The target is a DUF2267 domain-containing protein from the Asgard group.

Target sequence: MTTKITSLDSSVHTTVEWMRDIQKELGWDDEERTYAATKAALHGIRDRLPVTEAVQFSAHLPMVLKGVYFQSYQPDETPKKIRNRDEFLNYIKDNFDQGPLDPETILMALLKVYKQRTKSTGELKDIEAILPEDLRGLFTKVIKD

Starting binder sequence: QSVDELKREIRRLIKQASEKWAKVAKLLFKQIDNNDELSDDERKLEFGFAIFLAREAIARSAQ

All structures and binding effects described here come from computation, not experiment.

The first round swaps binder Leu27 to Asp and Phe49 to Tyr. Predicted affinity falls sharply relative to the parent, the best design so far, which is replaced only when a variant improves on it. In the parent, Leu27 on helix 2 rests against target Val51, Thr52 and Val55, and Phe49 on helix 3 covers target Lys66, Gly67 and Phe70. The variant cannot be placed reliably on the target, perhaps because Asp brings a charge to a largely nonpolar patch.

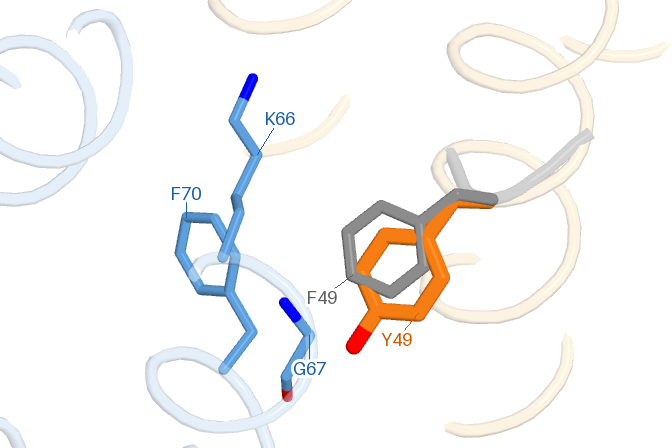
Phe49 to Tyr near target Lys66, Gly67 and Phe70, with the old side chain gray, the new one orange and target residues blue. In every panel, a dashed line is a polar contact in that particular model; the text counts only contacts that most of the models share.

Swapping Leu27 to Pro and Arg60 to Tyr gives a much weaker predicted binder than the parent. Again no trustworthy complex emerges. Arg60 only grazes target Tyr73, so the likelier cause is proline, which removes the leucine's contacts and tends to break helices.

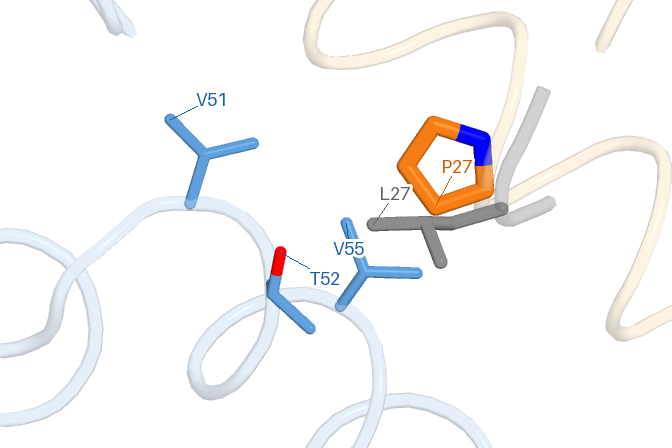
Leu27 to Pro near target Val51, Thr52 and Val55.

In modelled binding, Val24 to Ala with Leu53 to Arg makes the binder far inferior to the parent. Val24 sits snugly against target Val51, Val55 and Pro75, whereas Ala hardly reaches the surface. Arg53 keeps the leucine's contact with target Phe70, reaches Gln71 and hydrogen-bonds to the Gly67 backbone, but binder Leu28 and Phe49 lose contacts. The new polar bond apparently cannot offset the looser packing.

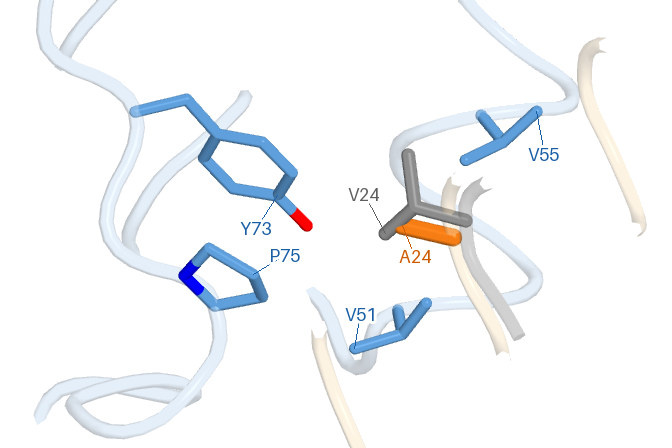
Val24 to Ala near target Val51, Val55, Tyr73 and Pro75.

Per the model, Leu27 to Ala with Phe49 to Tyr probably impairs recognition of the target. Ala27 holds only target Val55, and Tyr49 keeps Gly67 and Phe70 but loses Lys66, which now hydrogen-bonds to binder Gln31. The first round also has Tyr49, so its steeper drop points to Asp being worse than Ala at position 27.

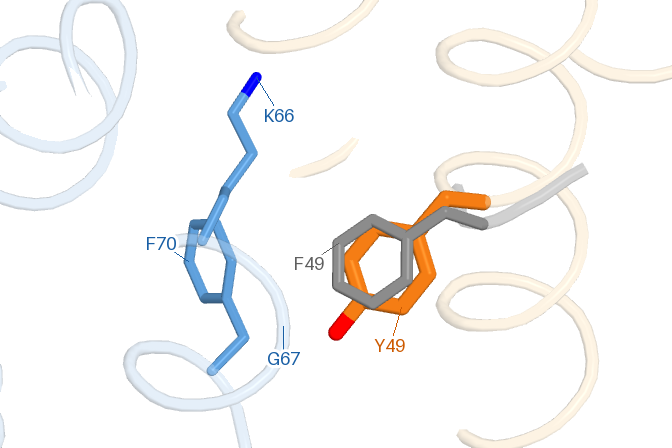
Phe49 to Tyr beside target Lys66, Gly67 and Phe70.

For the Ser18 to Tyr and Phe49 to Asn variant, predicted affinity falls steeply. The model finds no dependable binding arrangement. The swaps remove both the loop serine that hydrogen-bonds to target Asp76 and the ring that covers Gly67 and Phe70, and either loss could be responsible.

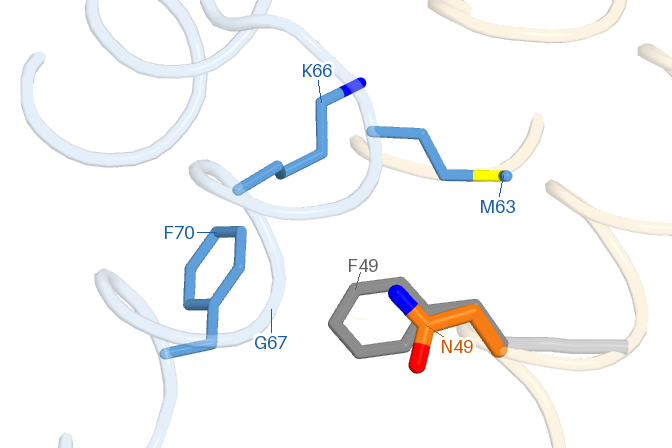
Phe49 to Asn near target Met63, Lys66, Gly67 and Phe70.

The Glu42 to Asn variant is about the same as the parent in predicted binding. On helix 3, Glu42 leans on target Ser7, which the shorter Asn only brushes, and binder Leu27 slips off target Thr52. Neither the charge nor the reach of Glu42 seems to matter much.

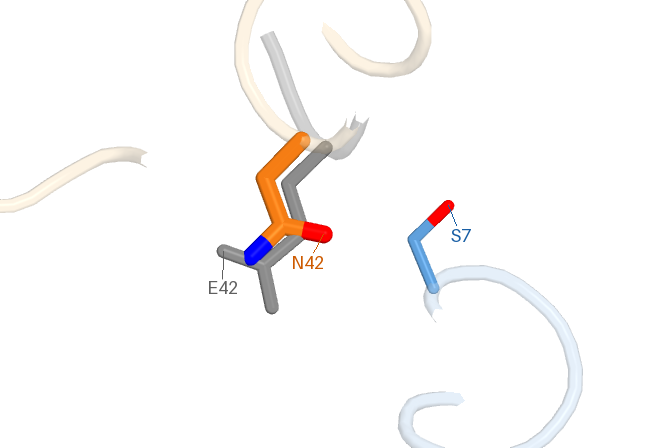
Glu42 to Asn near target Ser7.

Leu27 to Tyr presumably makes the binder inferior to the parent, going by the computed complex. The ring still meets target Thr52 and Val55 but loses Val51. With this swap made alone, the inference is that branched leucine fits the patch better than a larger, flat side chain.

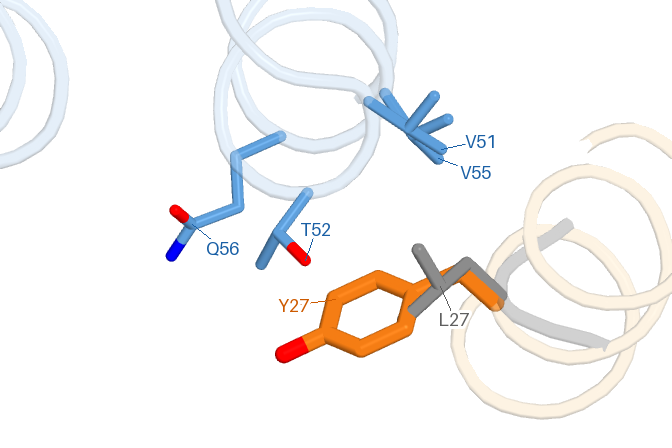
Leu27 to Tyr near target Val51, Thr52, Val55 and Gln56.

Per the model, Lys20 to Gly with Gly48 to Ala probably enhances recognition, and this variant becomes the parent. Lys20, near the start of helix 2, lies along target Val51, Pro75 and Asp76 and hydrogen-bonds to the Thr78 backbone. Gly gives these up for a hydrogen bond from its own backbone to Asp76, while binder Val24 loses target Val51. Position 48 stays clear of the target, though Ala may steady helix 3. Either swap could supply the gain.

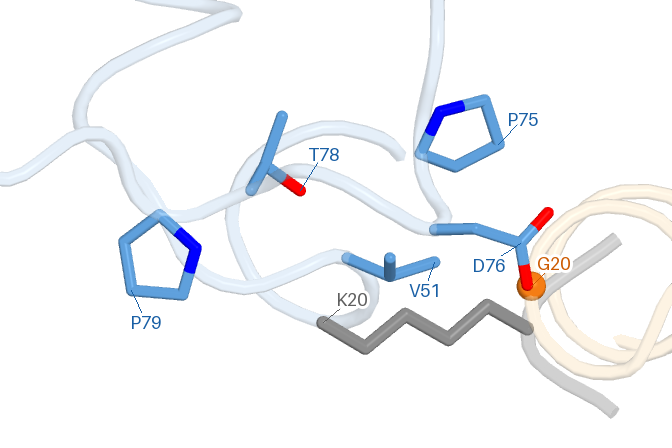
Lys20 to Gly near target Val51, Pro75, Asp76 and Thr78.

With Ser18 to Asn and Gln31 to Leu, predicted affinity stays level. Asn18 loses the serine's hydrogen bond to target Asp76. Leu31 trades the glutamine's bond to the target Val55 backbone and its contact with Ala59 for nonpolar contact with Val55. Neither hydrogen bond appears indispensable, although the new packing may be compensating.

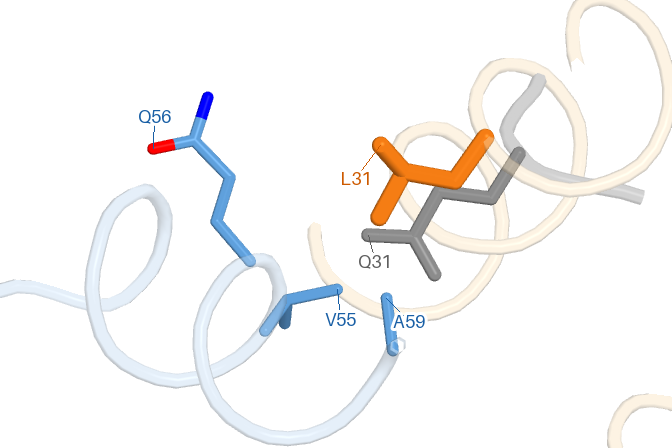
Gln31 to Leu near target Val55, Gln56 and Ala59.

The Lys23 to Ile and Val24 to Gly variant is predicted to bind far more weakly than the parent. Ile23 touches target Val51 as Lys does, but Gly24 loses the valine's hold on Val55 and Pro75. Binder Leu27 also comes off target Val51, and binder Phe49 off Phe70. As with Ala24, shrinking this side chain plausibly leaves a gap, and glycine may also loosen the helix.

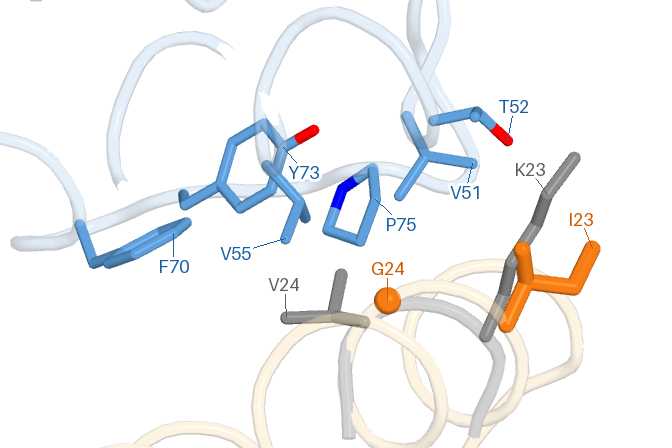
Val24 to Gly and Lys23 to Ile near target Val51, Thr52, Val55 and Pro75.

In computed binding, Gly20 to Ala leaves the binder far inferior to the parent. The added methyl meets target Pro75 and Asp76, but the backbone bond to Asp76 disappears. Binder Ser18 loses its bond to Asp76 too, and binder Val24 leaves target Val55. Glycine seems to allow a close approach to the target loop that even a small side chain disturbs.

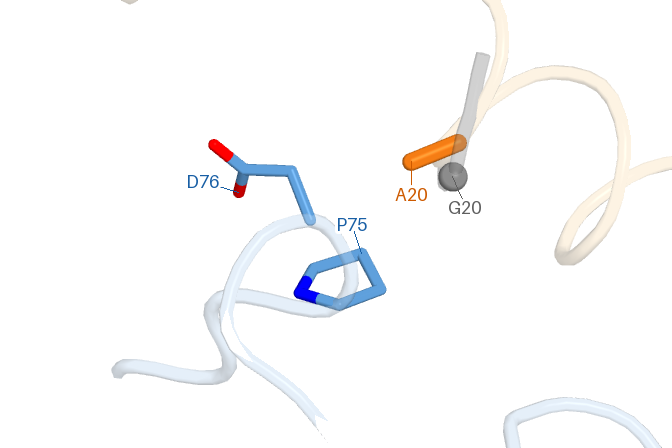
Gly20 to Ala near target Pro75 and Asp76.

The model suggests that Trp21 to Phe with Gln31 to Gly severely impairs recognition. Phe21 meets target Tyr73 and Pro75 just as Trp does, though with a smaller ring, and Gly31 loses touch with the target. Since Leu31 is tolerated without the glutamine's hydrogen bond, reduced bulk or a more flexible helix 2 is the likelier explanation.

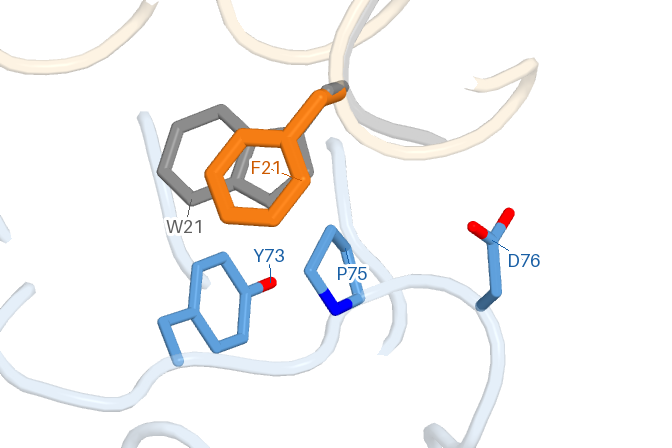
Trp21 to Phe near target Tyr73, Pro75 and Asp76.

For the Ile10 to Val and Glu19 to Pro variant, predicted affinity rises, making it the new parent. Position 10 on helix 1 is off the interface, and Pro19, like Glu, only skims target Asp76, so contacts do not explain the gain. Proline often suits the first turn of a helix and may preorganize helix 2. It also removes a negative charge near Asp76.

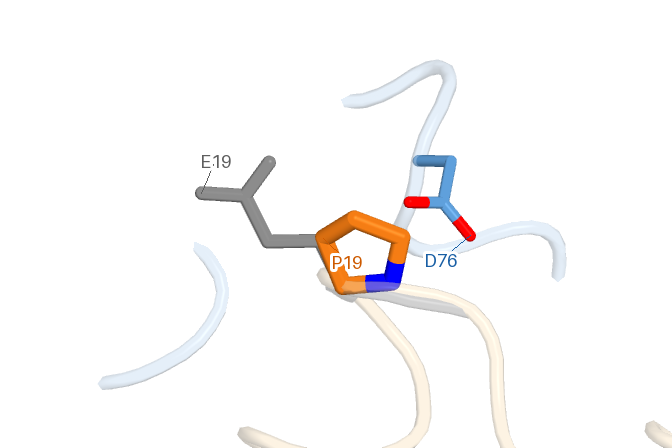
Glu19 to Pro near target Asp76.

The Ala54 to Leu variant is a stronger predicted binder than the parent and takes its place. Neither residue at this helix 3 position engages the target. The benefit is presumably indirect, perhaps from better packing within the binder.

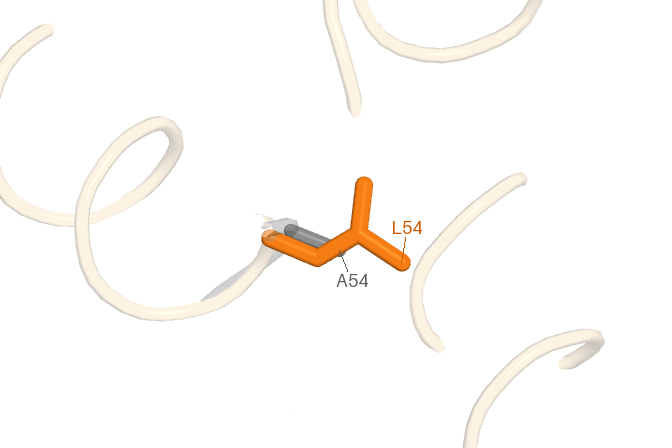
Ala54 to Leu, with no target residue close enough to be drawn.

In modelled binding, Glu56 to Lys with Ser61 to Ala puts the binder on par with the parent. Both positions lie late in helix 3 and make no lasting contact with the target before or after, which may be why even a charge reversal goes unnoticed.

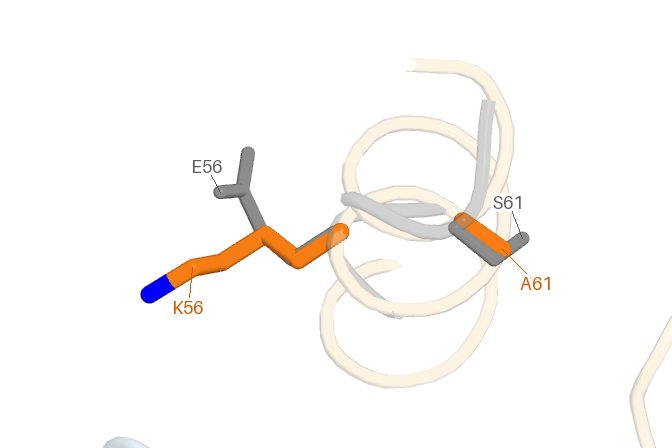
Glu56 to Lys and Ser61 to Ala, with no target residue near enough to show.

Per the model, Lys23 to Phe probably impairs recognition. Both side chains lie against target Val51, and binder Trp21 even gains a hydrogen bond to the target Tyr73 backbone, so the contacts do not account for the drop. A flexible, charged side chain may suit this spot better than a rigid ring.

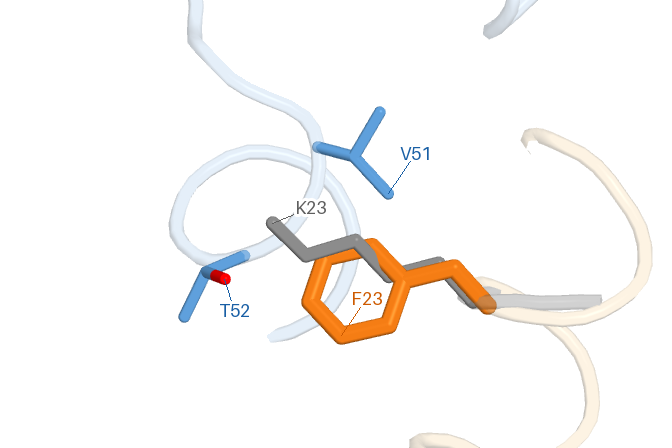
Lys23 to Phe near target Val51 and Thr52.

With Val24 to Thr and Leu45 to Tyr, predicted affinity stays level. Thr24 touches target Val55 and Pro75 more lightly than Val does. Tyr45 keeps target Met63 but gives up the leucine's contacts with Ser7 and Leu8. Binder Leu28 gains target Phe70, while binder Phe49 loses Met63. Thr has nearly the shape of Val, which may explain why it is tolerated when the variants with Ala or Gly fare badly.

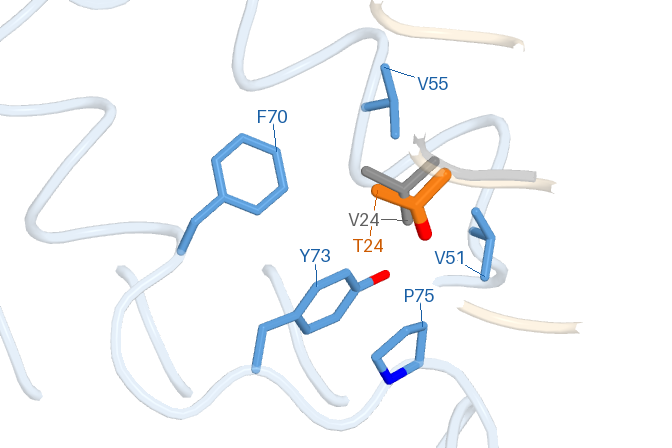
Val24 to Thr near target Val51, Val55, Phe70, Tyr73 and Pro75.

The Gln31 to Ser and Asp41 to Phe variant is a weaker predicted binder than the parent. Ser31 no longer reaches the target Val55 backbone. Phe41 settles against target Ser7, which Asp only grazes, but binder Leu45 loses that same residue. The ring may simply displace an existing contact, and the two swaps cannot be separated.

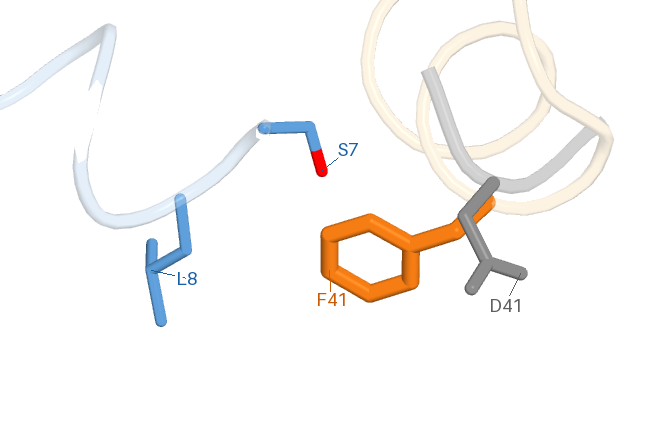
Asp41 to Phe near target Ser7 and Leu8.

The best design overall carries Ile10 to Val, Glu19 to Pro, Lys20 to Gly, Gly48 to Ala and Ala54 to Leu. It is predicted to bind far better than the starting binder, with a confidently modelled interface.

Final binder sequence: QSVDELKREVRRLIKQASPGWAKVAKLLFKQIDNNDELSDDERKLEFAFAIFLLREAIARSAQ

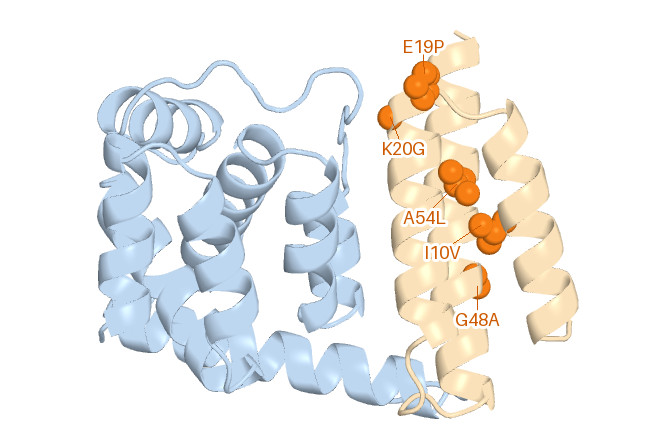
The final complex, with the target pale blue, the binder pale orange and side chains that differ from the start as orange spheres.

For this target, the predictions favor a mostly nonpolar face built from two helices. On helix 2, they favor Leu27 against target Val51, Thr52 and Val55, a valine-sized residue at 24, and Leu28 on Val55. Lys is preferred to Phe at 23, and variants with Gln or Leu at 31 fare better than those with Gly or Ser. At the target loop, the best design sets Trp21 against Tyr73 and Pro75 and hydrogen-bonds to Asp76 through Ser18 and the backbone of Gly20.

On helix 3, Phe49 spans target Met63, Lys66, Gly67 and Phe70, flanked by Leu45 on Ser7, Leu8 and Met63 and by Leu53 on Phe70. Binder Glu46 forms a salt bridge with target Lys66, though no round tests it.

The predictions argue against Ala at 20 and Tyr at 27. Less directly, because these swaps come in pairs, they also argue against shrinking 21 or 24, putting Asp, Pro or Ala at 27, and making 49 or 53 more polar. They favor keeping the nonpolar contacts and seeking gains in residues that may shape and support the helices, such as Pro19, Ala48 and Leu54.